Nanobody mutations against a bacterial 3-oxoacyl-ACP reductase

The target is 3-oxoacyl-ACP reductase, a bacterial enzyme of fatty acid synthesis. The binding site is a mostly helical surface where a nonpolar patch lies among glutamates and arginines.

Target sequence: MSTGPLLQDQTAVVTGGSRGIGRSIVLTLASQGAKVTFLYCSNQVAADHTLKEAADLGLNVEAKQVDVRDAAACEEAVEEIAEQNDKIDILVNSAGIIRDNILGLLSKEDVEEVLTTNVIGVFNILRPVIPFMVSRRKGKIINISSVAGEKGGRGQTNYAASKGAINALTKALAVELAPRNIRVNCVAPGVIETEMSETIRQQAGDVVQSRILLGRFGQPEDVANAVLFFASGLSDYITGQVLHVDGGFKMS

Starting nanobody sequence: QVQLQESGGGLVQAGGSLRLSCAASGRNIVLFTLGWYRQAPGKERELVATIDPYEDTKYADSVRGRFTIARDNAKNTVYLQMNSLNPEDTAVYYCNADRRTAKEGLEYDYWGQGTQVTVSS

Co-folded model of the target and the binder:
């Protein structure tokens, strides 16, 4: 029955939308009728590729170059988007980086860049977006964390800390915004076939895959489908949740 | 640049009511904390009420329970409903829109021209 446009006439902002999971989110939301503006930091070629793919599919997608670490730039971009589109119904925080190393070998910069991008960057986008949602008493916020935020392994201390922070932020913000009729949820992916995971999949793929109950790596679309569910009216009674999209990945 | 224009002031008898409006133009007010201030002759300007982007409100003790601030972001307007007025409420009422931006050294702080409220006994 409901294969039609779940997000008709809605507007969405997606951070980190130029490739990987973020790109799949952009295309999936737009395919369901949303007007999507995605943010990207520096990879113009990847951003142009996402725009071209959306255009070839007849989807309503735009891009803005914004470094989420730059609070003033985020504020300005959000205002421009809200002005151009009259509203922001959906926010997906998908921008993030990985700088893995054992803690004893992490540089100060490895820790700071991960925390600044993955945590501070989310605050920088949330702050200016939320008043626009509150004003209309309507909004869906979906944060992308990781299974590492709950079950981080060797070499992931900074990344796991950042994604654990996003899980906690999601729950706290859901409490804060429930009186404003805004839902806040999180999707925590497992091992997804992207450029980011290519090396580990090539070098240790059989071992990693054996820990996945469904017996295969996830695809960006698996994550995007969960985001679509949280972005749509189908999840109106769900807030403050962290949903693992990981094929049953086991760390313990 | 935001321009603020107050209206709705005037003469009213004690116990009466007035509703002040403040229309903003130039840009939307969604990210602003909006407020009403007043200044009686020979006194300093004092806060009456504020409403922030989350619609949380604050009131001066002297008006709590009698005045209500509200914002209508779609009309780019903030209101002050004033009930149970008394002569001590007589003042020029000013609309304010204030916003601290993330850009260092930049802030927006705009004021209207004011509207006179006079409460007779």
């Amino acid at each position: 029955m409901s294969t039609g446009p779940l997000l008709q006439d809605q507007t969405a902002v997606v951070t980190g939308g130029s490739r990987g999971i973020g790109r799949s989110i952009v295309l999936t939301l737009a395919s369901q009728g949303a007007k999507v503006t995605f943010l990207y930091c520096s990879n113009q070629v990847a951003a142009d590729h996402t725009l071209k793919e959306a255009a070839d599919l007849g989807l309503n997608v735009e891009a803005k170059q914004v470094d989420v670490r730059d609070a003033a730039a985020c504020e300005e971009a959000v205002e421009e988007i809200a002005e151009q589109n009259d509203k922001i119904d959906i926010l997906v925080n998908s921008a993030g980086i990985i700088r893995d190393n054992i803690l004893g070998l992490l540089s100060k910069e490895d820790v700071e860049e991960v925390l600044t991008t993955n945590v501070i960057g989310v605050f920088n986008i949330l702050r200016p977006v939320i008043p626009f949602m509150v004003s209309r008493r309507k909004g869906k916020i979906i944060n992308i964390s990781s299974v590492a935020g709950e079950k981080g392994g060797r070499g992931q201390t900074n990344y796991a800390a950042s994604k654990g922070a996003i899980n906690a932020l999601t729950k706290a913000l859901a409490v804060e915004l429930a009186p404003r009729n805004i839902r806040v949820n999180c999707v925590a992916p497992g091992v997804i076939e992207t450029e980011m995971s290519e090396t580990i999949r090539q070098q240790a793929g059989d071992v990693v895959q054996s820990r996945i109950l469904l017996g295969r790596f996830g695809q960006p679309e698996d994550v995007a489908n969960a985001v679509l569910f949280f972005a749509s009216g189908l999840s109106d009674y769900i807030t403050g949740q962290v949903l693992h999209v990981d094929g049953g990945f086991k760390m313990s | 640049q935001v321009q603020l224009q107050e209206s709705g002031g005037g003469l009213v008898q004690a116990g009466g009511s007035l509703r002040l409006s403040c229309a903003a133009s130039g840009r939307n007010i969604v990210l602003f904390t909006l407020g009403w201030y007043r200044q009686a002759p020979g006194k300093e300007r004092e806060l009456v009420a504020t409403i922030d982007p989350y619609e949380d409100t604050k009131y001066a003790d002297s008006v709590r329970g009698r005045f209500t601030i509200a914002r209508d972001n779609a009309k780019n307007t903030v209101y002050l409903q004033m009930n149970s007025l008394n002569p001590e409420d007589t003042a020029v009422y000013y609309c304010n829109a204030d916003r601290r931006t993330a850009k260092e050294g930049l802030e927006y702080d705009y004021w209207g021209q004011g509207t006179q409220v006079t409460v007779s006994s």

Numbering is sequential along each chain, rather than by an antibody scheme. All structures and outcomes here come from computer prediction, not from experiment. Each mutant is made from the baseline, the best design so far, and compared with it. Mutations always refer to the nanobody.

What happens with R27V+R99I? R27 in CDR1 forms a salt bridge with target E79, and R99 in CDR3 pairs with both E75 and E79. The mutant is predicted to destabilize the complex severely, and no reliable binding pose emerges. Valine and isoleucine cannot balance these acidic side chains, which is the likely cause, although the two mutations cannot be judged separately here.

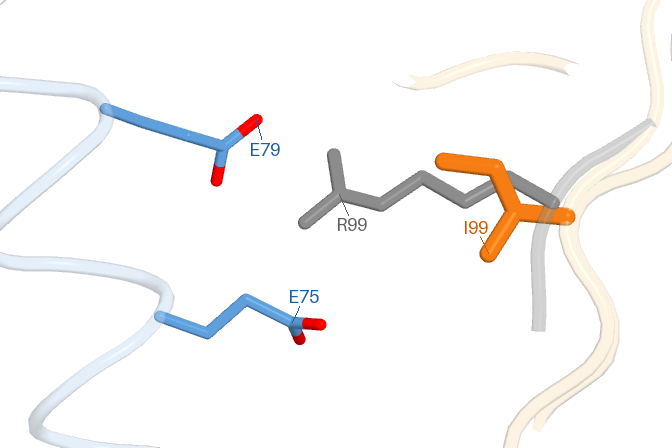
R99I, overlaid on the baseline pose near target E75 and E79, with the old side chain gray, the new one orange and target residues blue. Dashes in these pictures mark polar contacts in a single prediction; only those that persist from model to model count as bonds in the text.

How does V30F fare? V30 in CDR1 rests against target P131 and F132. A large destabilization is predicted, with no dependable placement of the nanobody. Phenylalanine is nonpolar like valine but much bigger, so the space may be too tight for a ring.

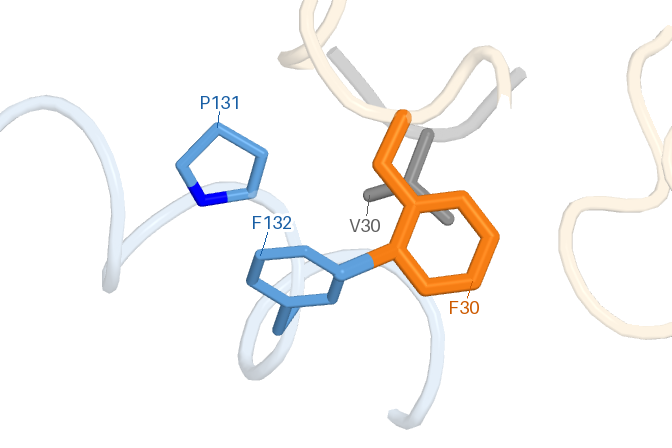
V30F beside target P131 and F132.

What does L31N do? L31, also in CDR1, packs against target E79, P128, P131 and F132. The mutation is predicted to destabilize the complex. Asparagine hydrogen-bonds to E79 and still meets P131, but loses P128 and F132. The new bond apparently does not repay the lost nonpolar packing.

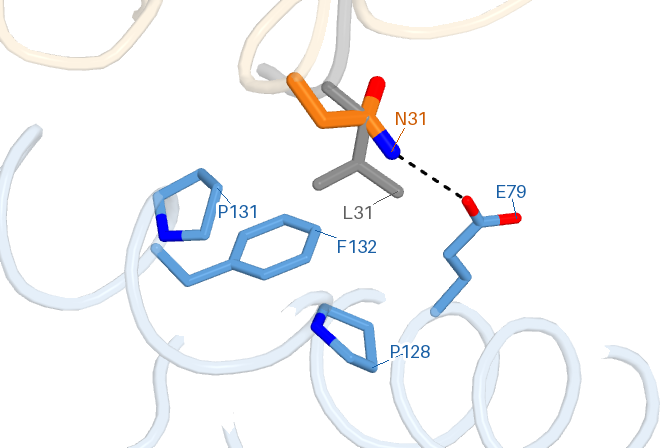
L31N with target E79, P128, P131 and F132.

What is the effect of N28S+D52N? N28 in CDR1 only grazes target F132, and D52 in CDR2 has no persistent contact with the target. Predicted stability is essentially unchanged, and the baseline stays. Neither new residue engages the target steadily, which fits positions at the margin of the interface.

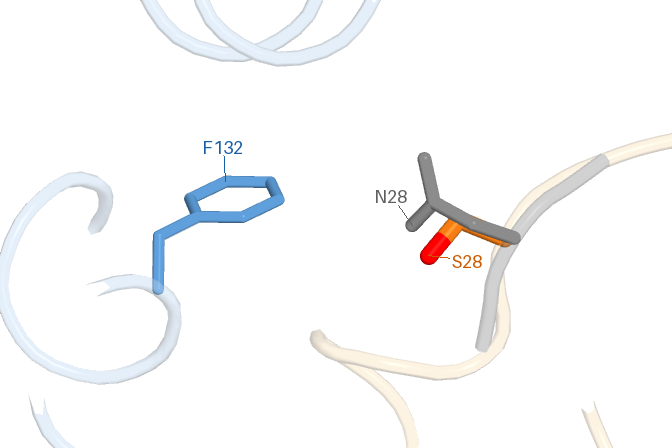
N28S near target F132.

How does the complex respond to K103R? K103 in CDR3 lightly brushes target A72. This mutation is predicted to destabilize the complex. Arginine keeps the positive charge and packs against A72 more fully, so the contacts do not explain the loss.

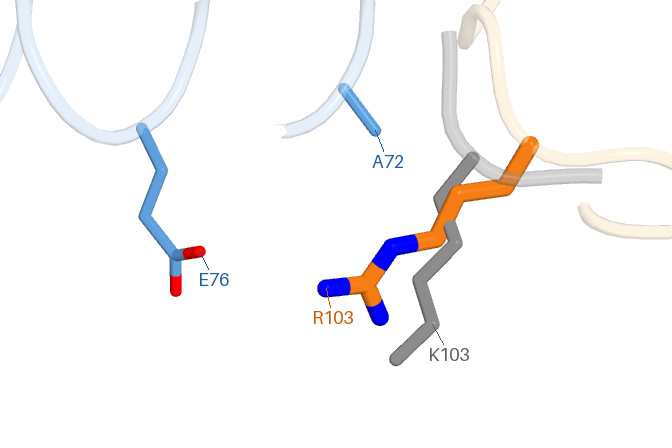
K103R with target A72 and E76.

What follows from R99L? This mutation replaces the CDR3 arginine that bridges target E75 and E79, while leaving R27 in place. It is predicted to destabilize the complex strongly, and the nanobody finds no convincing pose. Changing position 99 is thus enough for a large loss, probably because leucine leaves the glutamates short of a positive partner.

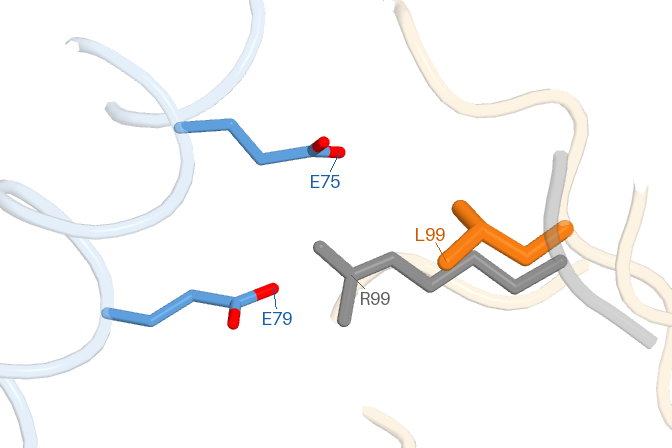
R99L beside target E75 and E79.

What about L31D+Y54F? L31 lies on the patch around target P131. Y54 in CDR2 packs against target I130, E176 and L177, hydrogen-bonds to E176, and makes a backbone hydrogen bond with R180. The pair is predicted to be highly destabilizing, leaving the pose uncertain. Aspartate would bring negative charge next to E79 and the nonpolar patch, while phenylalanine lacks the hydroxyl that can bond to E176. Either or both could be responsible.

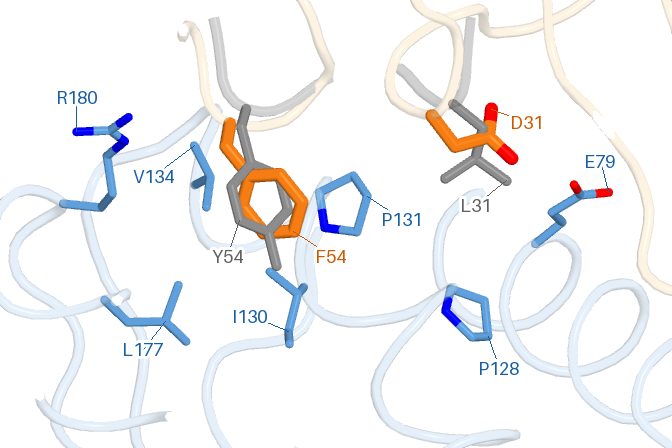
L31D+Y54F with target E79, P128, I130, P131, V134, L177 and R180.

Where does Y54R lead? It exchanges the ring that lies against target I130, E176 and L177 for a flexible, positive side chain. The prediction is a less stable complex. Arginine forms a salt bridge with E176 and keeps the backbone bond to R180, but the packing on I130 and L177 disappears. The ring's broad surface seems to be worth more here than a charge pair.

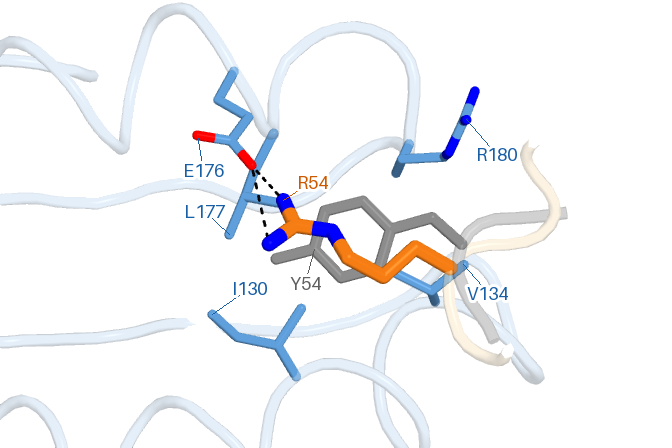
Y54R among target I130, V134, E176, L177 and R180.

What does V30Y bring? Tyrosine replaces the valine that sits against target P131 and F132. The mutation is predicted to destabilize the complex greatly, and no trustworthy pose results. Rings with and without a hydroxyl give the same outcome, which points to bulk as the problem.

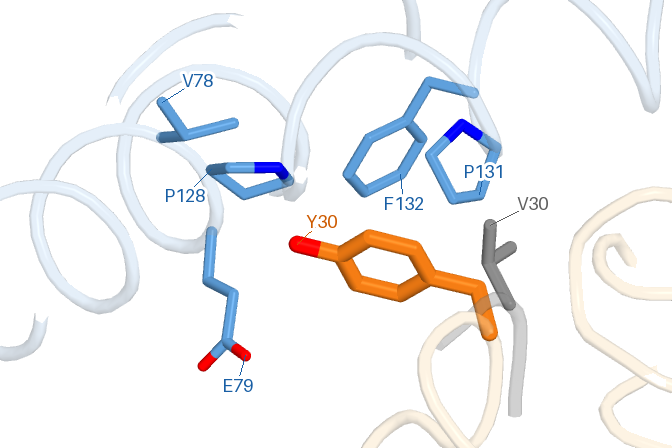
V30Y with target V78, E79, P128, P131 and F132.

How does P53V+D56W turn out? Both positions are in CDR2, where P53 packs against target P131 and D56 forms a salt bridge with target R180. Together the mutations are predicted to destabilize the complex. Valine keeps the P131 contact, while tryptophan makes only glancing contact with R180. The cost could come from the lost salt bridge, the bulky tryptophan, or a loop no longer stiffened by proline.

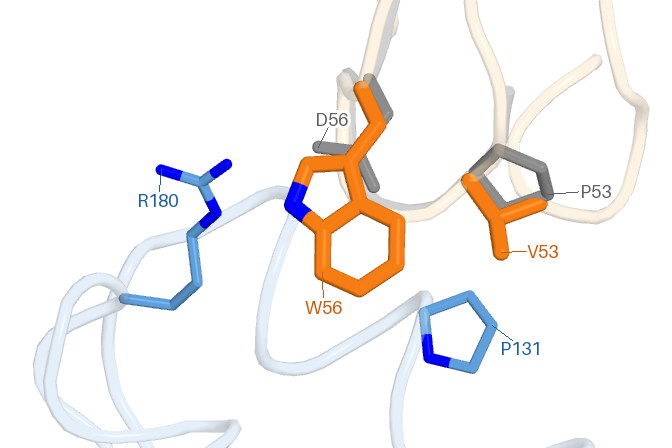
P53V+D56W with target P131 and R180.

What happens with P53F? Here the compact proline against target P131 becomes a large aromatic residue. A steep drop in stability is predicted. Phenylalanine still touches P131, but over in CDR3, A102 loses its packing on target A72. This suggests that the ring, or the loss of proline's constraint, shifts how the nanobody sits.

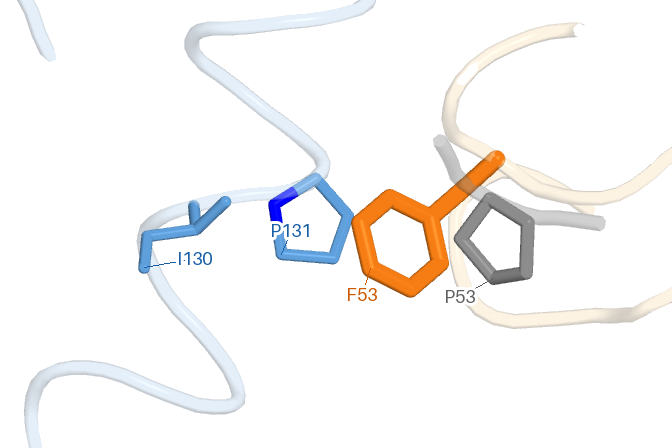
P53F beside target I130 and P131.

What is the result of R99N? The arginine paired with target E75 and E79 gives way to a short, neutral amide. This is predicted to destabilize the complex sharply, with no well-defined pose. Asparagine can donate hydrogen bonds, yet it fares as poorly as leucine, so the position probably needs arginine's charge, its reach, or both.

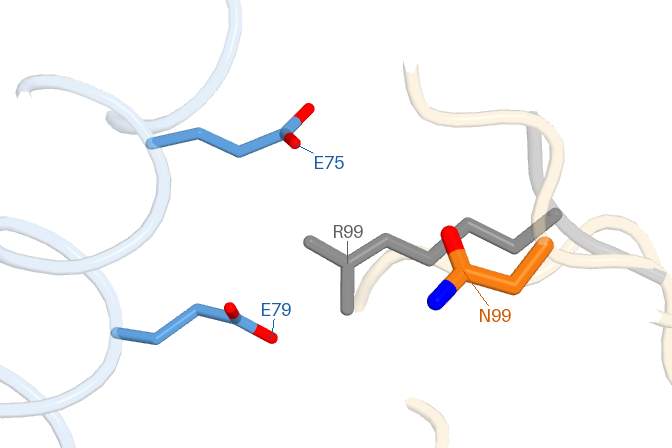
R99N, overlaid on the baseline pose near target E75 and E79.

What does E104P do? E104 in CDR3 makes no lasting contact with the target. The mutation is predicted to stabilize the complex, and it is carried forward into the baseline. Proline makes no steady contact either, so the benefit is presumably indirect. It may stiffen the loop that presents R99 and A102, or help by removing a negative charge from a loop that binds an acidic surface.

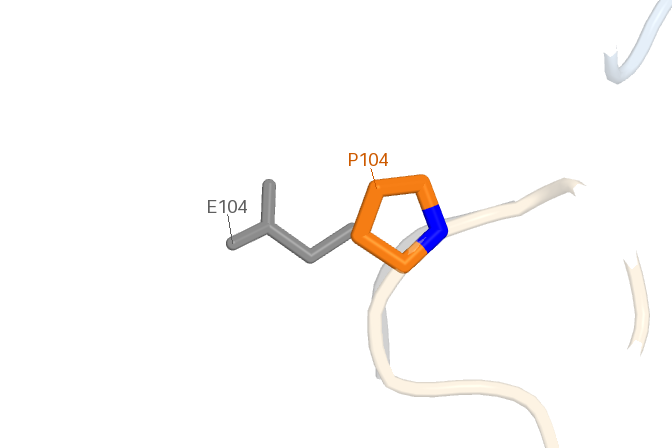
E104P, with no target residue close enough to be drawn.

How does V30Y+L31H compare with this baseline? V30 and L31 both pack against target P131 and F132, and L31 also touches E79. The mutant is predicted to destabilize the complex heavily, and its pose cannot be assigned with confidence. V30Y alone was very costly on the earlier baseline and could account for this, so little can be concluded about histidine at 31.

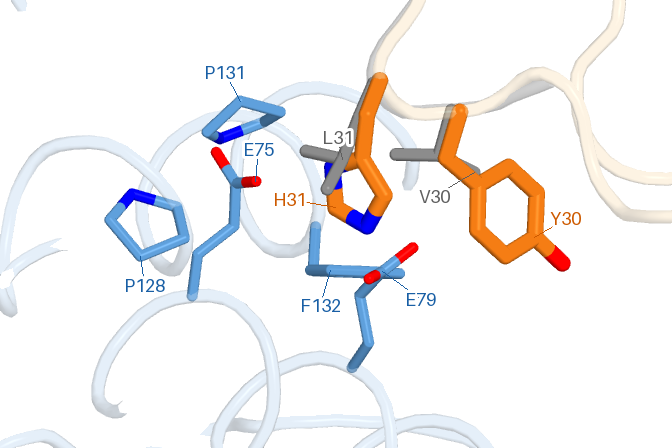
V30Y+L31H, overlaid on the baseline pose near target E75, E79, P128, P131 and F132.

What comes of D52N+D56Y? In CDR2, D52 has no stable target contact, while D56 pairs with target R180. The mutant is predicted to stabilize the complex and becomes the baseline. N52 still has no steady partner, and Y56 only skims target E176 and R180, but the nanobody's Y54 gains a hydrogen bond to the backbone of target R127. Removing both negative charges may let the loop settle differently. D52N made no apparent difference alongside N28S, but neither mutation was tried alone, so the credit belongs to the pair. The salt bridge to R180 is evidently dispensable in this setting.

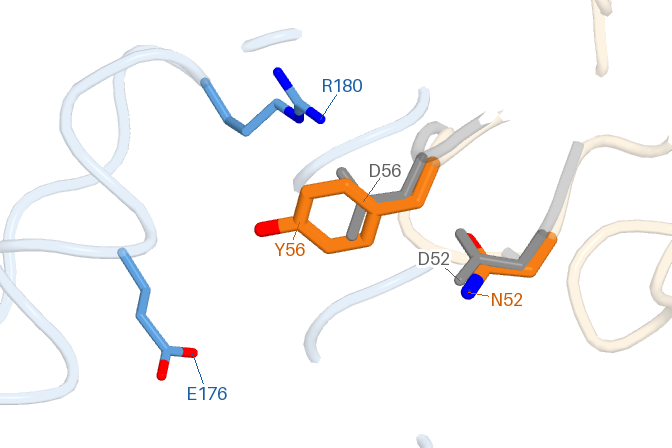
D52N+D56Y with target E176 and R180.

The best design overall carries D52N+D56Y+E104P. Its complex is predicted to be far more stable than the starting one, though the modelled interface is only moderately certain.

Final nanobody sequence: QVQLQESGGGLVQAGGSLRLSCAASGRNIVLFTLGWYRQAPGKERELVATINPYEYTKYADSVRGRFTIARDNAKNTVYLQMNSLNPEDTAVYYCNADRRTAKPGLEYDYWGQGTQVTVSS

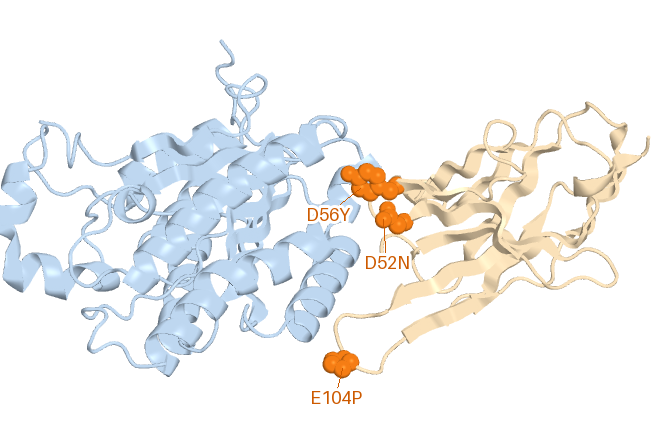
The whole final complex, with the target pale blue, the nanobody pale orange and the side chains that differ from the start as orange spheres.

The predictions favor a binder that meets the target's acidic helix with positive charge. Arginine at 99, bridging target E75 and E79, has the clearest support, since neither a nonpolar nor a neutral polar replacement is tolerated. R27 also pairs with E79, though its own contribution was never isolated. On the patch at target P131 and F132, the preferred residues are a compact valine at 30 and a nonpolar leucine at 31, with proline at 53 also against P131. Position 54 favors tyrosine, which in the final model packs on target I130 and P131 and forms hydrogen bonds with R127 and R180.

Other contacts in that model were not probed by mutation. The nanobody's E55 meets target V134 and R137, framework N73 bonds to S135, and A102 lies against A71, A72 and E75.

The predictions argue against aromatic rings at 30 or 53, polar side chains at 31, neutral ones at 99, and arginine at 54 or 103. They favor proline at 104 and asparagine at 52 together with tyrosine at 56, all of which remove acidic residues from the loops while leaving the central contact residues in place.